The binder covered a mostly loop surface, running from the end of a helix to a strand, on a RelE/StbE family addiction module toxin from Hyphomicrobiales. No experiment stands behind the structures or binding outcomes described here; all are computed predictions.

Target sequence: MRIVWTHHYLIELASIGDYIGQHNPRAAARIVNDIHSKTTRLLSANPFIGRIGEIKGTRELVISGTPYIVAYRVKDTQIEVLFVQHGAREWPDDA

Starting antibody Fv: VH: EVQLVQSGAEVKKPGSSVKVSCKASGGTLKYYADSWVRQAPGQGLEWMGVIYNANGVTNYAQKFQGRVTITADESTSTAYMELSSLRSEDTAVYYCARIDQRRPGDALDYWGQGTLVTVSS VL: NFMLTQPHSVSESPGKTVTISCTRSSGSIGRQYVQWYQQRPGSAPTTVIYEDNKRASGVPDRFSGSIDSSSNSASLTISGLKTEDEADYYCQSFDTSLQAWVFGGGTKLTVL

Predicted starting complex, target first:
């Protein structure tokens, strides 16, 4: 099943790298690589591995060894990776 | 299309355990999650926990944490729910209910027939 | 960590329309999908509505689901009531913080 990396995900991934890299370039490179490579490997092996996400119709993949969560959606023929955020960050309330 | 057949009724003493089975006929286990829901006599539906068959991850309602264990056997297409330290208020009908993870959301698409568990002295 | 509140009972005559409400106590009702289940006496529940407003296979067009953001509620509407619709009805949504299924307390529908 093909993985489609959204622009929003790629911008957020780069922002994570920039934020951490201001003080720890080695940790930044490791965490960015962990997020992207683990997302690729895990979703390629099993698209349904993530939990039900906070946004309707999405799933969330917790990236082991990091505090980050990747939100994605499984479609008929592809997986759409939507964004990545710190797991302690609250989603906007849509009330 | 998917049929869920549960094990038969059980009578148990307080302090013992019960293990209810739920066998699926059709579909590949890895596309589904199996939830367990109980209903005490004259009461509403109460969610107990879930197993995600793709990776074996479980999650339990806080009320049952430490007393409930949910497992699955892919080779037999069977999910199991075990409830320990039984009390009289655990007397209920226990349902397995199946979620199709290929669709968005959390609908319980298929329900087993229910298993009556009676806990009495 | 939210509750779904339903009326304990509703009744209406054959051929009429009934609406069963399901109100979410905290957070937006639109945050997650709402499902509706029918349970006849002595039987397992069956799904009638999923994803807010989609009918399950074999469910008649007279069953419909809706969301009302202003009252923070979901509704199951049954038009052209038949005696066979007499059952308990449960709404259900999902708590993403607990990763838990949350059921409403159930509504007994009587068709008189």
């Amino acid at each position: 099943m093909r993985i489609v990396w959204t622009h929003h995900y790629l911008i957020e991934l780069a922002s994570i790298g920039d934020y951490i890299g201001q003080h720890n370039p080695r940790a930044a490179a490791r965490i960015v690589n962990d997020i992207h490579s683990k997302t690729t490997r895990l979703l390629s092996a099993n698209p349904f591995i993530g939990r039900i996400g906070e946004i309707k119709g999405t799933r969330e993949l917790v990236i082991s060894g990091t505090p980050y969560i990747v939100a994605y959606r499984v479609k008929d023929t592809q997986i759409e990776v939507l964004f990545v955020q710190h797991g302690a960050r609250e989603w906007p309330d849509d009330a | 299309e998917v049929q869920l057949v549960q094990s038969g009724a059980e009578v148990k003493k307080p302090g013992s355990s019960v293990k209810v089975s739920c066998k699926a006929s059709g579909g590949t286990l890895k596309y589904y999650a199996d939830s367990w829901v109980r209903q005490a006599p004259g009461q509403g539906l109460e969610w107990m926990g879930v197993i995600y068959n793709a990776n074996g991850v479980t999650n339990y309602a806080q009320k049952f944490q430490g007393r409930v264990t949910i497992t699955a056997d892919e080779s037999t297409s069977t999910a199991y729910m075990e409830l320990s330290s039984l009390r009289s208020e655990d007397t209920a009908v226990y349902y397995c209910a199946r979620i199709d993870q290929r669709r968005p959301g959390d609908a319980l698409d298929y329900w087993g027939q229910g298993t009556l568990v009676t806990v009495s002295s | 960590n939210f509750m779904l509140t339903q009326p304990h009972s509703v009744s209406e005559s054959p051929g009429k329309t009934v609406t069963i409400s399901c109100t979410r106590s905290s957070g937006s009702i639109g945050r997650q999908y709402v499902q509706w289940y029918q349970q006849r006496p002595g039987s397992a529940p069956t799904t009638v509505i999923y994803e807010d407003n989609k009918r399950a296979s074999g469910v008649p067009d007279r069953f419909s689901g809706s969301i009302d953001s202003s009252s923070n509620s979901a509704s199951l509407t049954i038009s052209g009531l038949k005696t066979e619709d007499e059952a308990d009805y449960y709404c259900q949504s999902f708590d993403t913080s607990l990763q838990a299924w949350v059921f409403g307390g159930g509504t007994k529908l009587t068709v008189l």

Numbering is sequential along each chain and follows no antibody scheme. Binder residues are marked heavy or light, and unmarked residues belong to the target. Initially, the heavy chain lay against hydrophobic Phe48, Ile49 and Ile52. The light chain followed the loop from Arg51 to Lys56, hydrogen bonding to its backbone and pairing light Asp52 with Lys56.

Heavy Q101E, in CDR-H3, was likely neutral for binding relative to the starting design, which remained the running best. Glutamate packed against Phe48 as glutamine had and added a salt bridge to Arg59. The cost of desolvating the charges may have offset their attraction.

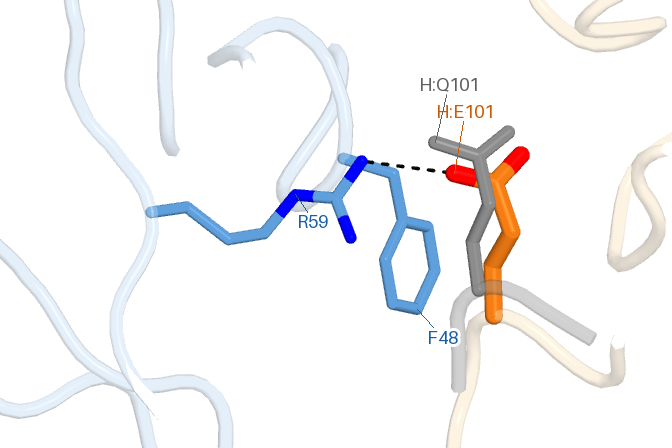
Heavy Q101E is shown with the old side chain gray, the new one orange, and target Phe48 and Arg59 blue. Throughout, dashed lines are the polar contacts of just the one model drawn; the description keeps to bonds found in a majority of the models.

Following light G30Q, in CDR-L1, predicted binding was essentially unaltered, and glycine was kept. Both residues hydrogen bonded to Lys56 through their backbone, which plausibly left the added side chain little to do.

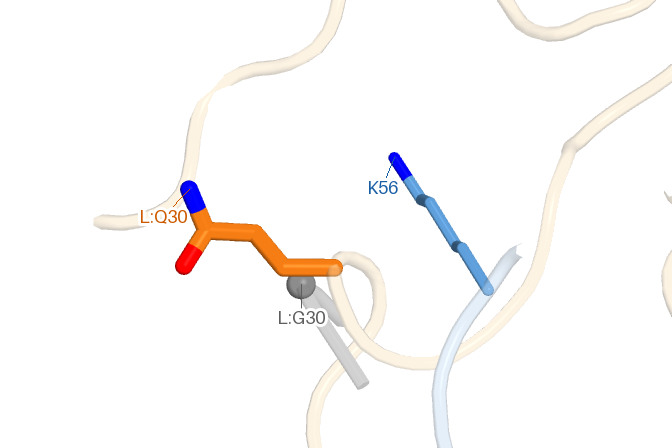
Light G30Q is shown beside target Lys56.

Heavy R102F was examined next; it diminished predicted binding and was dropped. The CDR-H3 arginine had rested against Phe48. Two phenyl rings can pack favorably, but this variant could not be placed reliably, so the cause of the loss remained unclear.

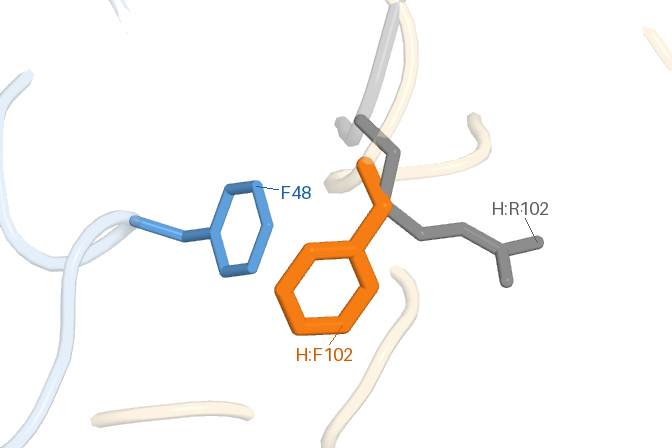
Heavy R102F is laid onto the earlier pose beside target Phe48.

Predicted affinity for heavy Q101E + D106Q + L108F improved, making this variant the running best. Heavy Glu101 kept the Phe48 contact and engaged Arg59 through both a salt bridge and a backbone hydrogen bond. Heavy Gln106 lay against Ile52 as aspartate had, while heavy position 108, also in CDR-H3, made no lasting contact before or after. Removing a charge beside Ile52 may have helped, but that mutation was not isolated.

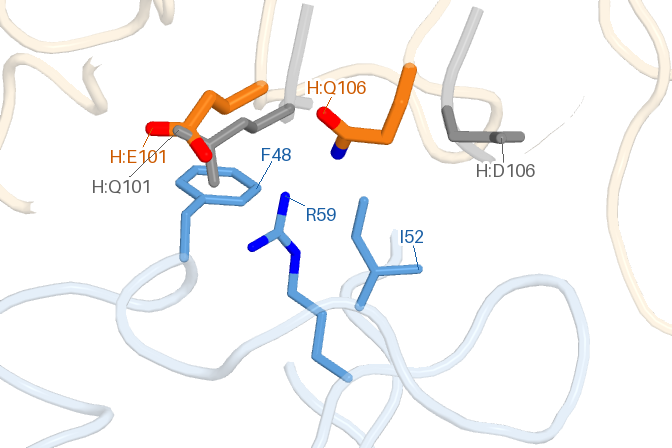
Heavy Q101E + D106Q is shown with target Phe48, Ile52 and Arg59.

In the heavy E101V + light Y33D variant, predicted recognition was far poorer, and neither mutation was kept. No dependable pose emerged. Valine could not replace the salt bridge to Arg59, and aspartate lacked the CDR-L1 ring that had covered Lys56 and Gly57; either loss may have mattered.

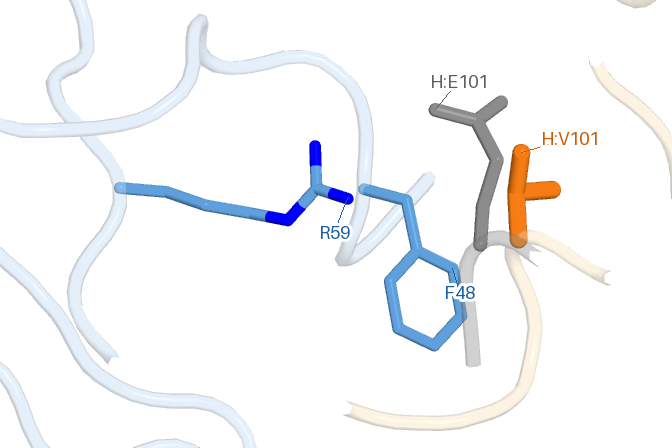
Heavy E101V is laid onto the earlier pose near target Phe48 and Arg59.

Light Y33F was predicted to benefit binding and entered the running best. The ring stayed against Lys56, although its Gly57 contact and a salt bridge from light Arg31 to target Asp93 disappeared. The hydroxyl seemed dispensable, but the contacts did not explain the gain.

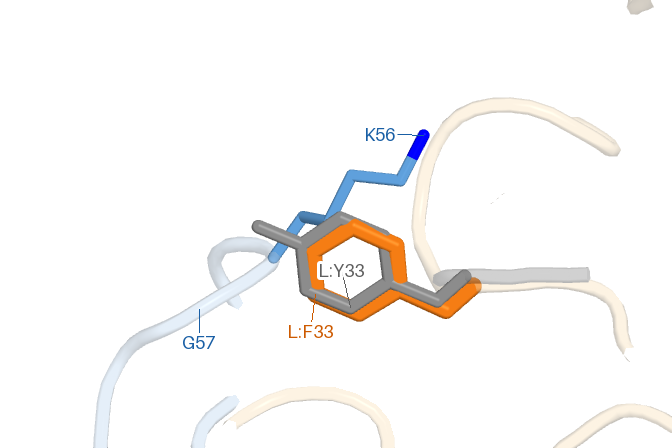
Light Y33F is shown with target Lys56 and Gly57.

Following light F33G, predicted binding was sharply reduced, and phenylalanine stayed. Glycine scarcely reached Lys56, the pose shifted, and backbone hydrogen bonds from heavy Glu101 to Arg59 and light Gly30 to Lys56 were lost. A ring against the lysine's aliphatic stem probably helped seat the whole binder.

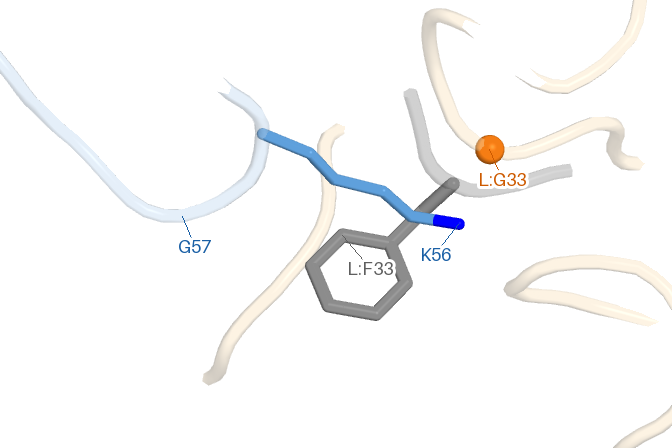
Light F33G is shown with target Lys56 and Gly57.

When light R31E + F94K was examined, predicted binding was greatly diminished, and the pair was discarded. Light Arg31 had shared a backbone hydrogen bond with Lys56, and light Phe94 in CDR-L3 had packed against Ile52. A charge beside that isoleucine could be costly, though the variant gave no trustworthy pose to inspect.

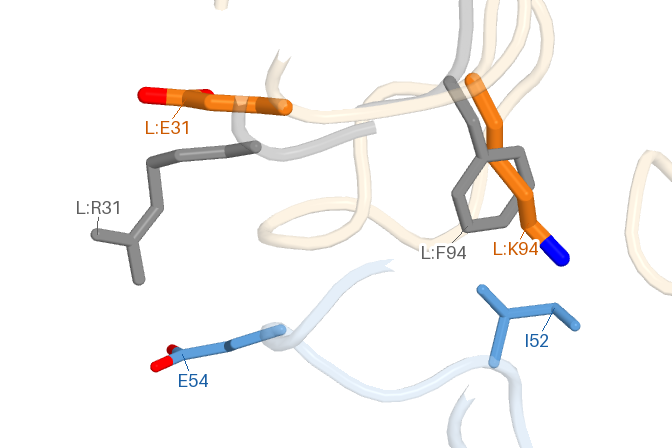
Light R31E + F94K is shown with target Ile52 and Glu54.

Predicted affinity for heavy Q106L + light Q32G + light F94Y was compromised, leaving the running best unchanged. Heavy Leu106 and light Tyr94 both maintained packing on Ile52. Glycine, however, lost the hydrogen bonds from light Gln32 in CDR-L1 to the Gly53 and Glu54 backbone, a plausible cost. The backbone bond from heavy Glu101 to Arg59 also disappeared.

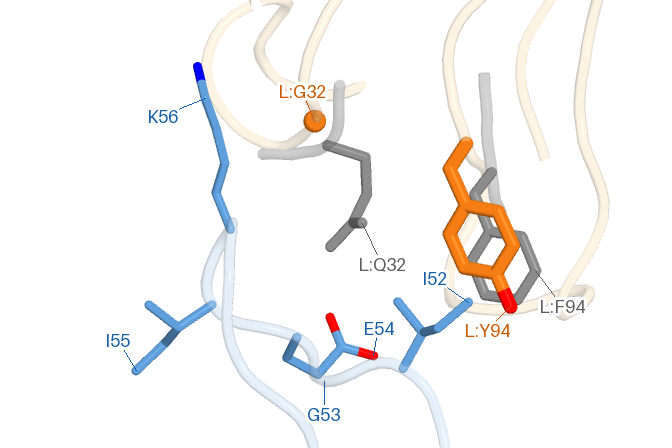
Light Q32G + F94Y is shown along target Ile52 to Lys56.

In the heavy Y31F + heavy A54Y + light F33M variant, modelled recognition was much poorer, and nothing was retained. Heavy position 31 in CDR-H1 nearly lost Phe48, heavy position 54 in CDR-H2 went from grazing Asn46 to packing against it, and light Met33 still met Lys56. These modest changes did not explain so large a decline.

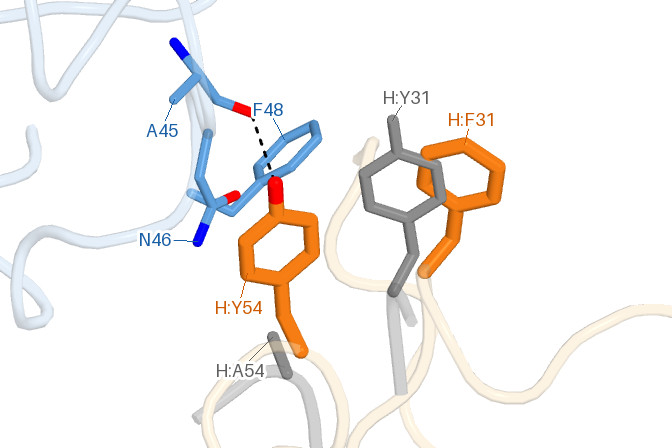
Heavy Y31F + A54Y is shown with target Ala45, Asn46 and Phe48.

Heavy R102E + Q106L was likely beneficial for binding, by prediction, and became the running best. The new residues kept their respective contacts with Phe48 and Ile52. Heavy Tyr31 gained Pro47, while heavy Glu101 lost its backbone bond to Arg59. Leucine may have suited nonpolar Ile52, and glutamate the positive charge around Arg59, but their contributions were not separated.

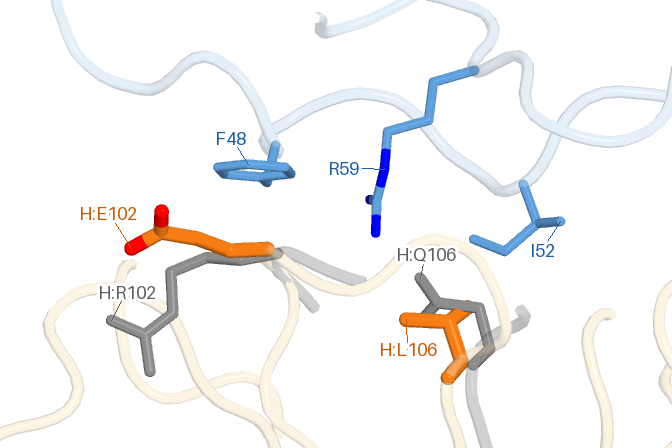
Heavy R102E + Q106L is shown with target Phe48, Ile52 and Arg59.

Following light T96L + S97R, in CDR-L3, computed binding was reduced, and both were rejected. Leucine spread over Ile52, Gly53 and Glu54 but forfeited threonine's hydrogen bond to Glu54. Arginine found no stable partner where serine had brushed Glu54. The extra packing, including light Gln99 against Ile52, apparently did not compensate.

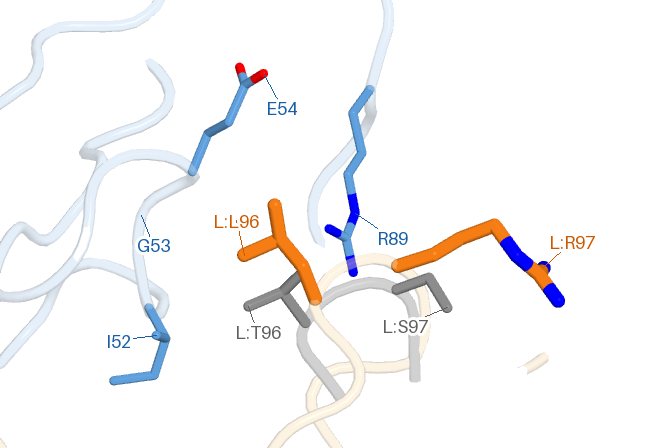
Light T96L + S97R is shown with target Ile52, Gly53, Glu54 and Arg89.

Heavy L106F + light G30S + light D52A was then examined; it severely diminished predicted binding and was set aside. The binder adopted a different pose, with heavy Phe106 on Ile11 and Ala14 instead of Ile52, and light Ser30 grazing Asp18 instead of bonding to Lys56. Alanine also removed the CDR-L2 salt bridge to Lys56, which may have helped hold the original pose.

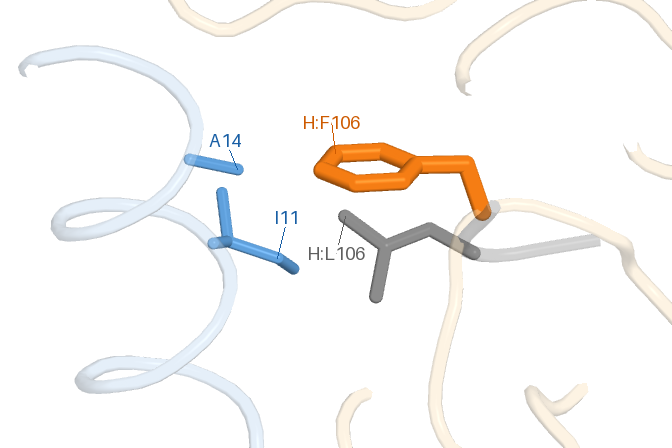
Heavy L106F is shown near target Ile11 and Ala14, with the old binder laid onto the new pose.

Expected affinity for heavy Y31Q + light Q32Y was compromised, so the running best stood. Heavy Gln31 retained Phe48 but not Asn46 or Pro47, and light Tyr32 traded hydrogen bonds to the target backbone for packing on Ile52 and Lys56. New contacts from heavy Ala54 to Asn46 and Phe48, and from heavy Asn55 to Ile49, seemingly fell short of replacing them.

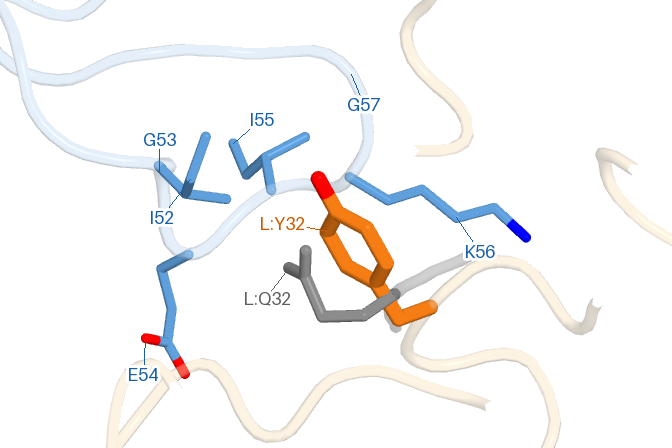
Light Q32Y is shown along target Ile52 to Gly57.

In the heavy A54N + heavy E101L + light F94Y variant, predicted recognition was far poorer, and none was adopted. Heavy Asn54 gained a hydrogen bond to the Phe48 backbone, and light Tyr94 stayed on Ile52. However, heavy Leu101 held Arg59 by a backbone bond in place of the salt bridge, and light Gln99 lost Arg51 and the Ile52 backbone. Losses on both chains may have contributed.

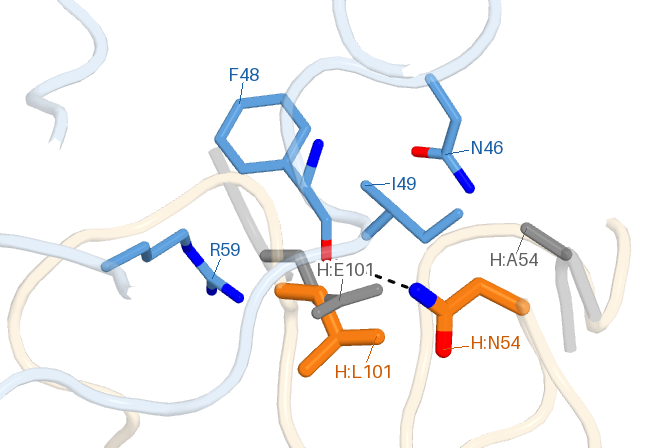
Heavy A54N + E101L is shown with target Asn46, Phe48, Ile49 and Arg59.

Light F33P + F94L was predicted to be strongly detrimental to binding and was not kept. Neither replacement maintained contact where the rings had met Lys56 and Ile52. The pose moved, and hydrogen bonds from light Gly30 to Lys56 and light Thr96 to Glu54 vanished, suggesting that ring packing supported neighboring polar contacts.

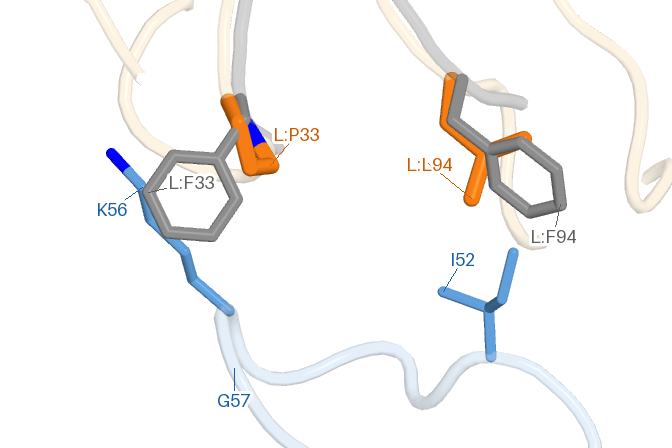
Light F33P + F94L is shown with target Ile52, Lys56 and Gly57.

Following heavy E101Y + light G30E + light F33W, modelled binding was greatly reduced, and the variant was dropped. Heavy Tyr101 kept Phe48 but exchanged the Arg59 salt bridge for a backbone bond, and heavy Tyr31 lost Pro47. Both light positions kept their Lys56 contacts. The missing charge pair or the bulkier tryptophan may have been responsible.

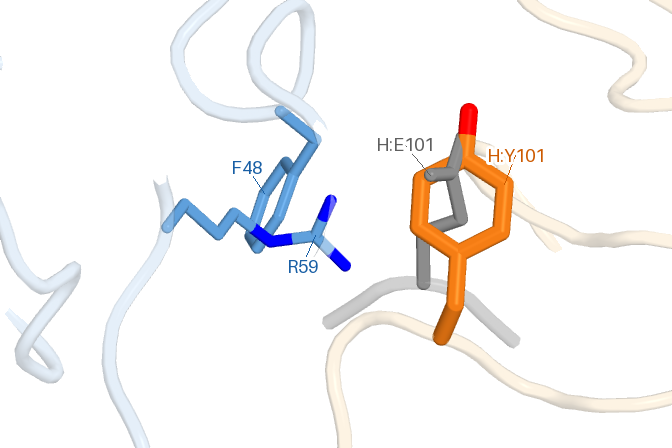
Heavy E101Y is shown with target Phe48 and Arg59.

On examination, heavy Y31Q + light R31T diminished predicted binding and was not carried forward. Glutamine gave up tyrosine's packing across Asn46, Pro47 and Phe48, whereas light position 31 only skimmed the target before and after. The lost ring therefore seemed the likelier cause.

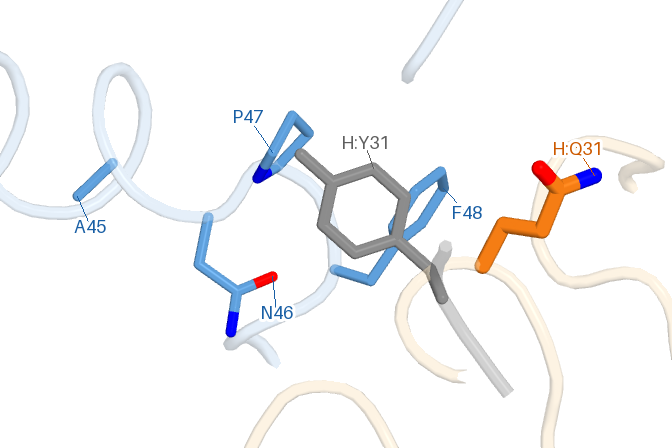
Heavy Y31Q is shown along target Ala45 to Phe48.

The overall best design carried heavy Q101E + R102E + D106L + L108F and light Y33F. It was predicted to bind far better than the start, with moderate confidence in its modelled interface.

Final sequence: VH: EVQLVQSGAEVKKPGSSVKVSCKASGGTLKYYADSWVRQAPGQGLEWMGVIYNANGVTNYAQKFQGRVTITADESTSTAYMELSSLRSEDTAVYYCARIDEERPGLAFDYWGQGTLVTVSS VL: NFMLTQPHSVSESPGKTVTISCTRSSGSIGRQFVQWYQQRPGSAPTTVIYEDNKRASGVPDRFSGSIDSSSNSASLTISGLKTEDEADYYCQSFDTSLQAWVFGGGTKLTVL

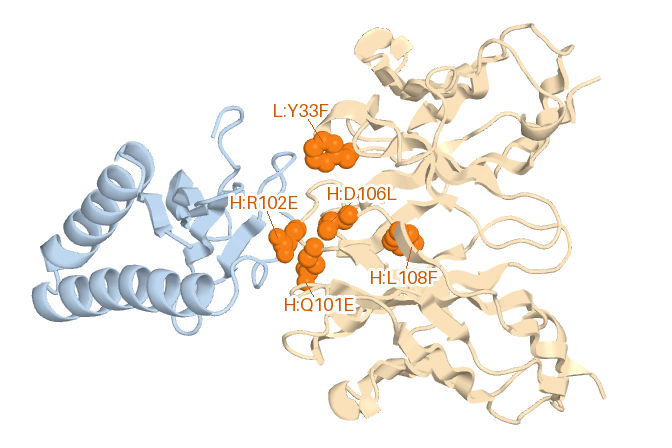
The final complex is shown with the target pale blue, the binder pale orange, and side chains that differ from the start as orange spheres.

The predictions favored hydrophobic packing on Phe48 and Ile52, bordered by acidic partners for Arg59 and Lys56. On the heavy chain, this meant tyrosine at 31 across Asn46 to Phe48, glutamates at 101 and 102 against Phe48 with the former reaching Arg59, and leucine at 106 on Ile52. On the light chain, it meant phenylalanines at 33 and 94 against Lys56 and Ile52, aspartate at 52 for Lys56, and hydrogen bonding to the loop from glutamines at 32 and 99 and threonine at 96. Single mutations supported phenylalanine at light 33 and argued against it at heavy 102; the other preferences rested on combined mutations or contacts alone. The predictions disfavored variants that stripped away the contacting rings, replaced the loop's hydrogen-bonding side chains even in return for more packing, or removed the acids paired with Lys56 and Arg59.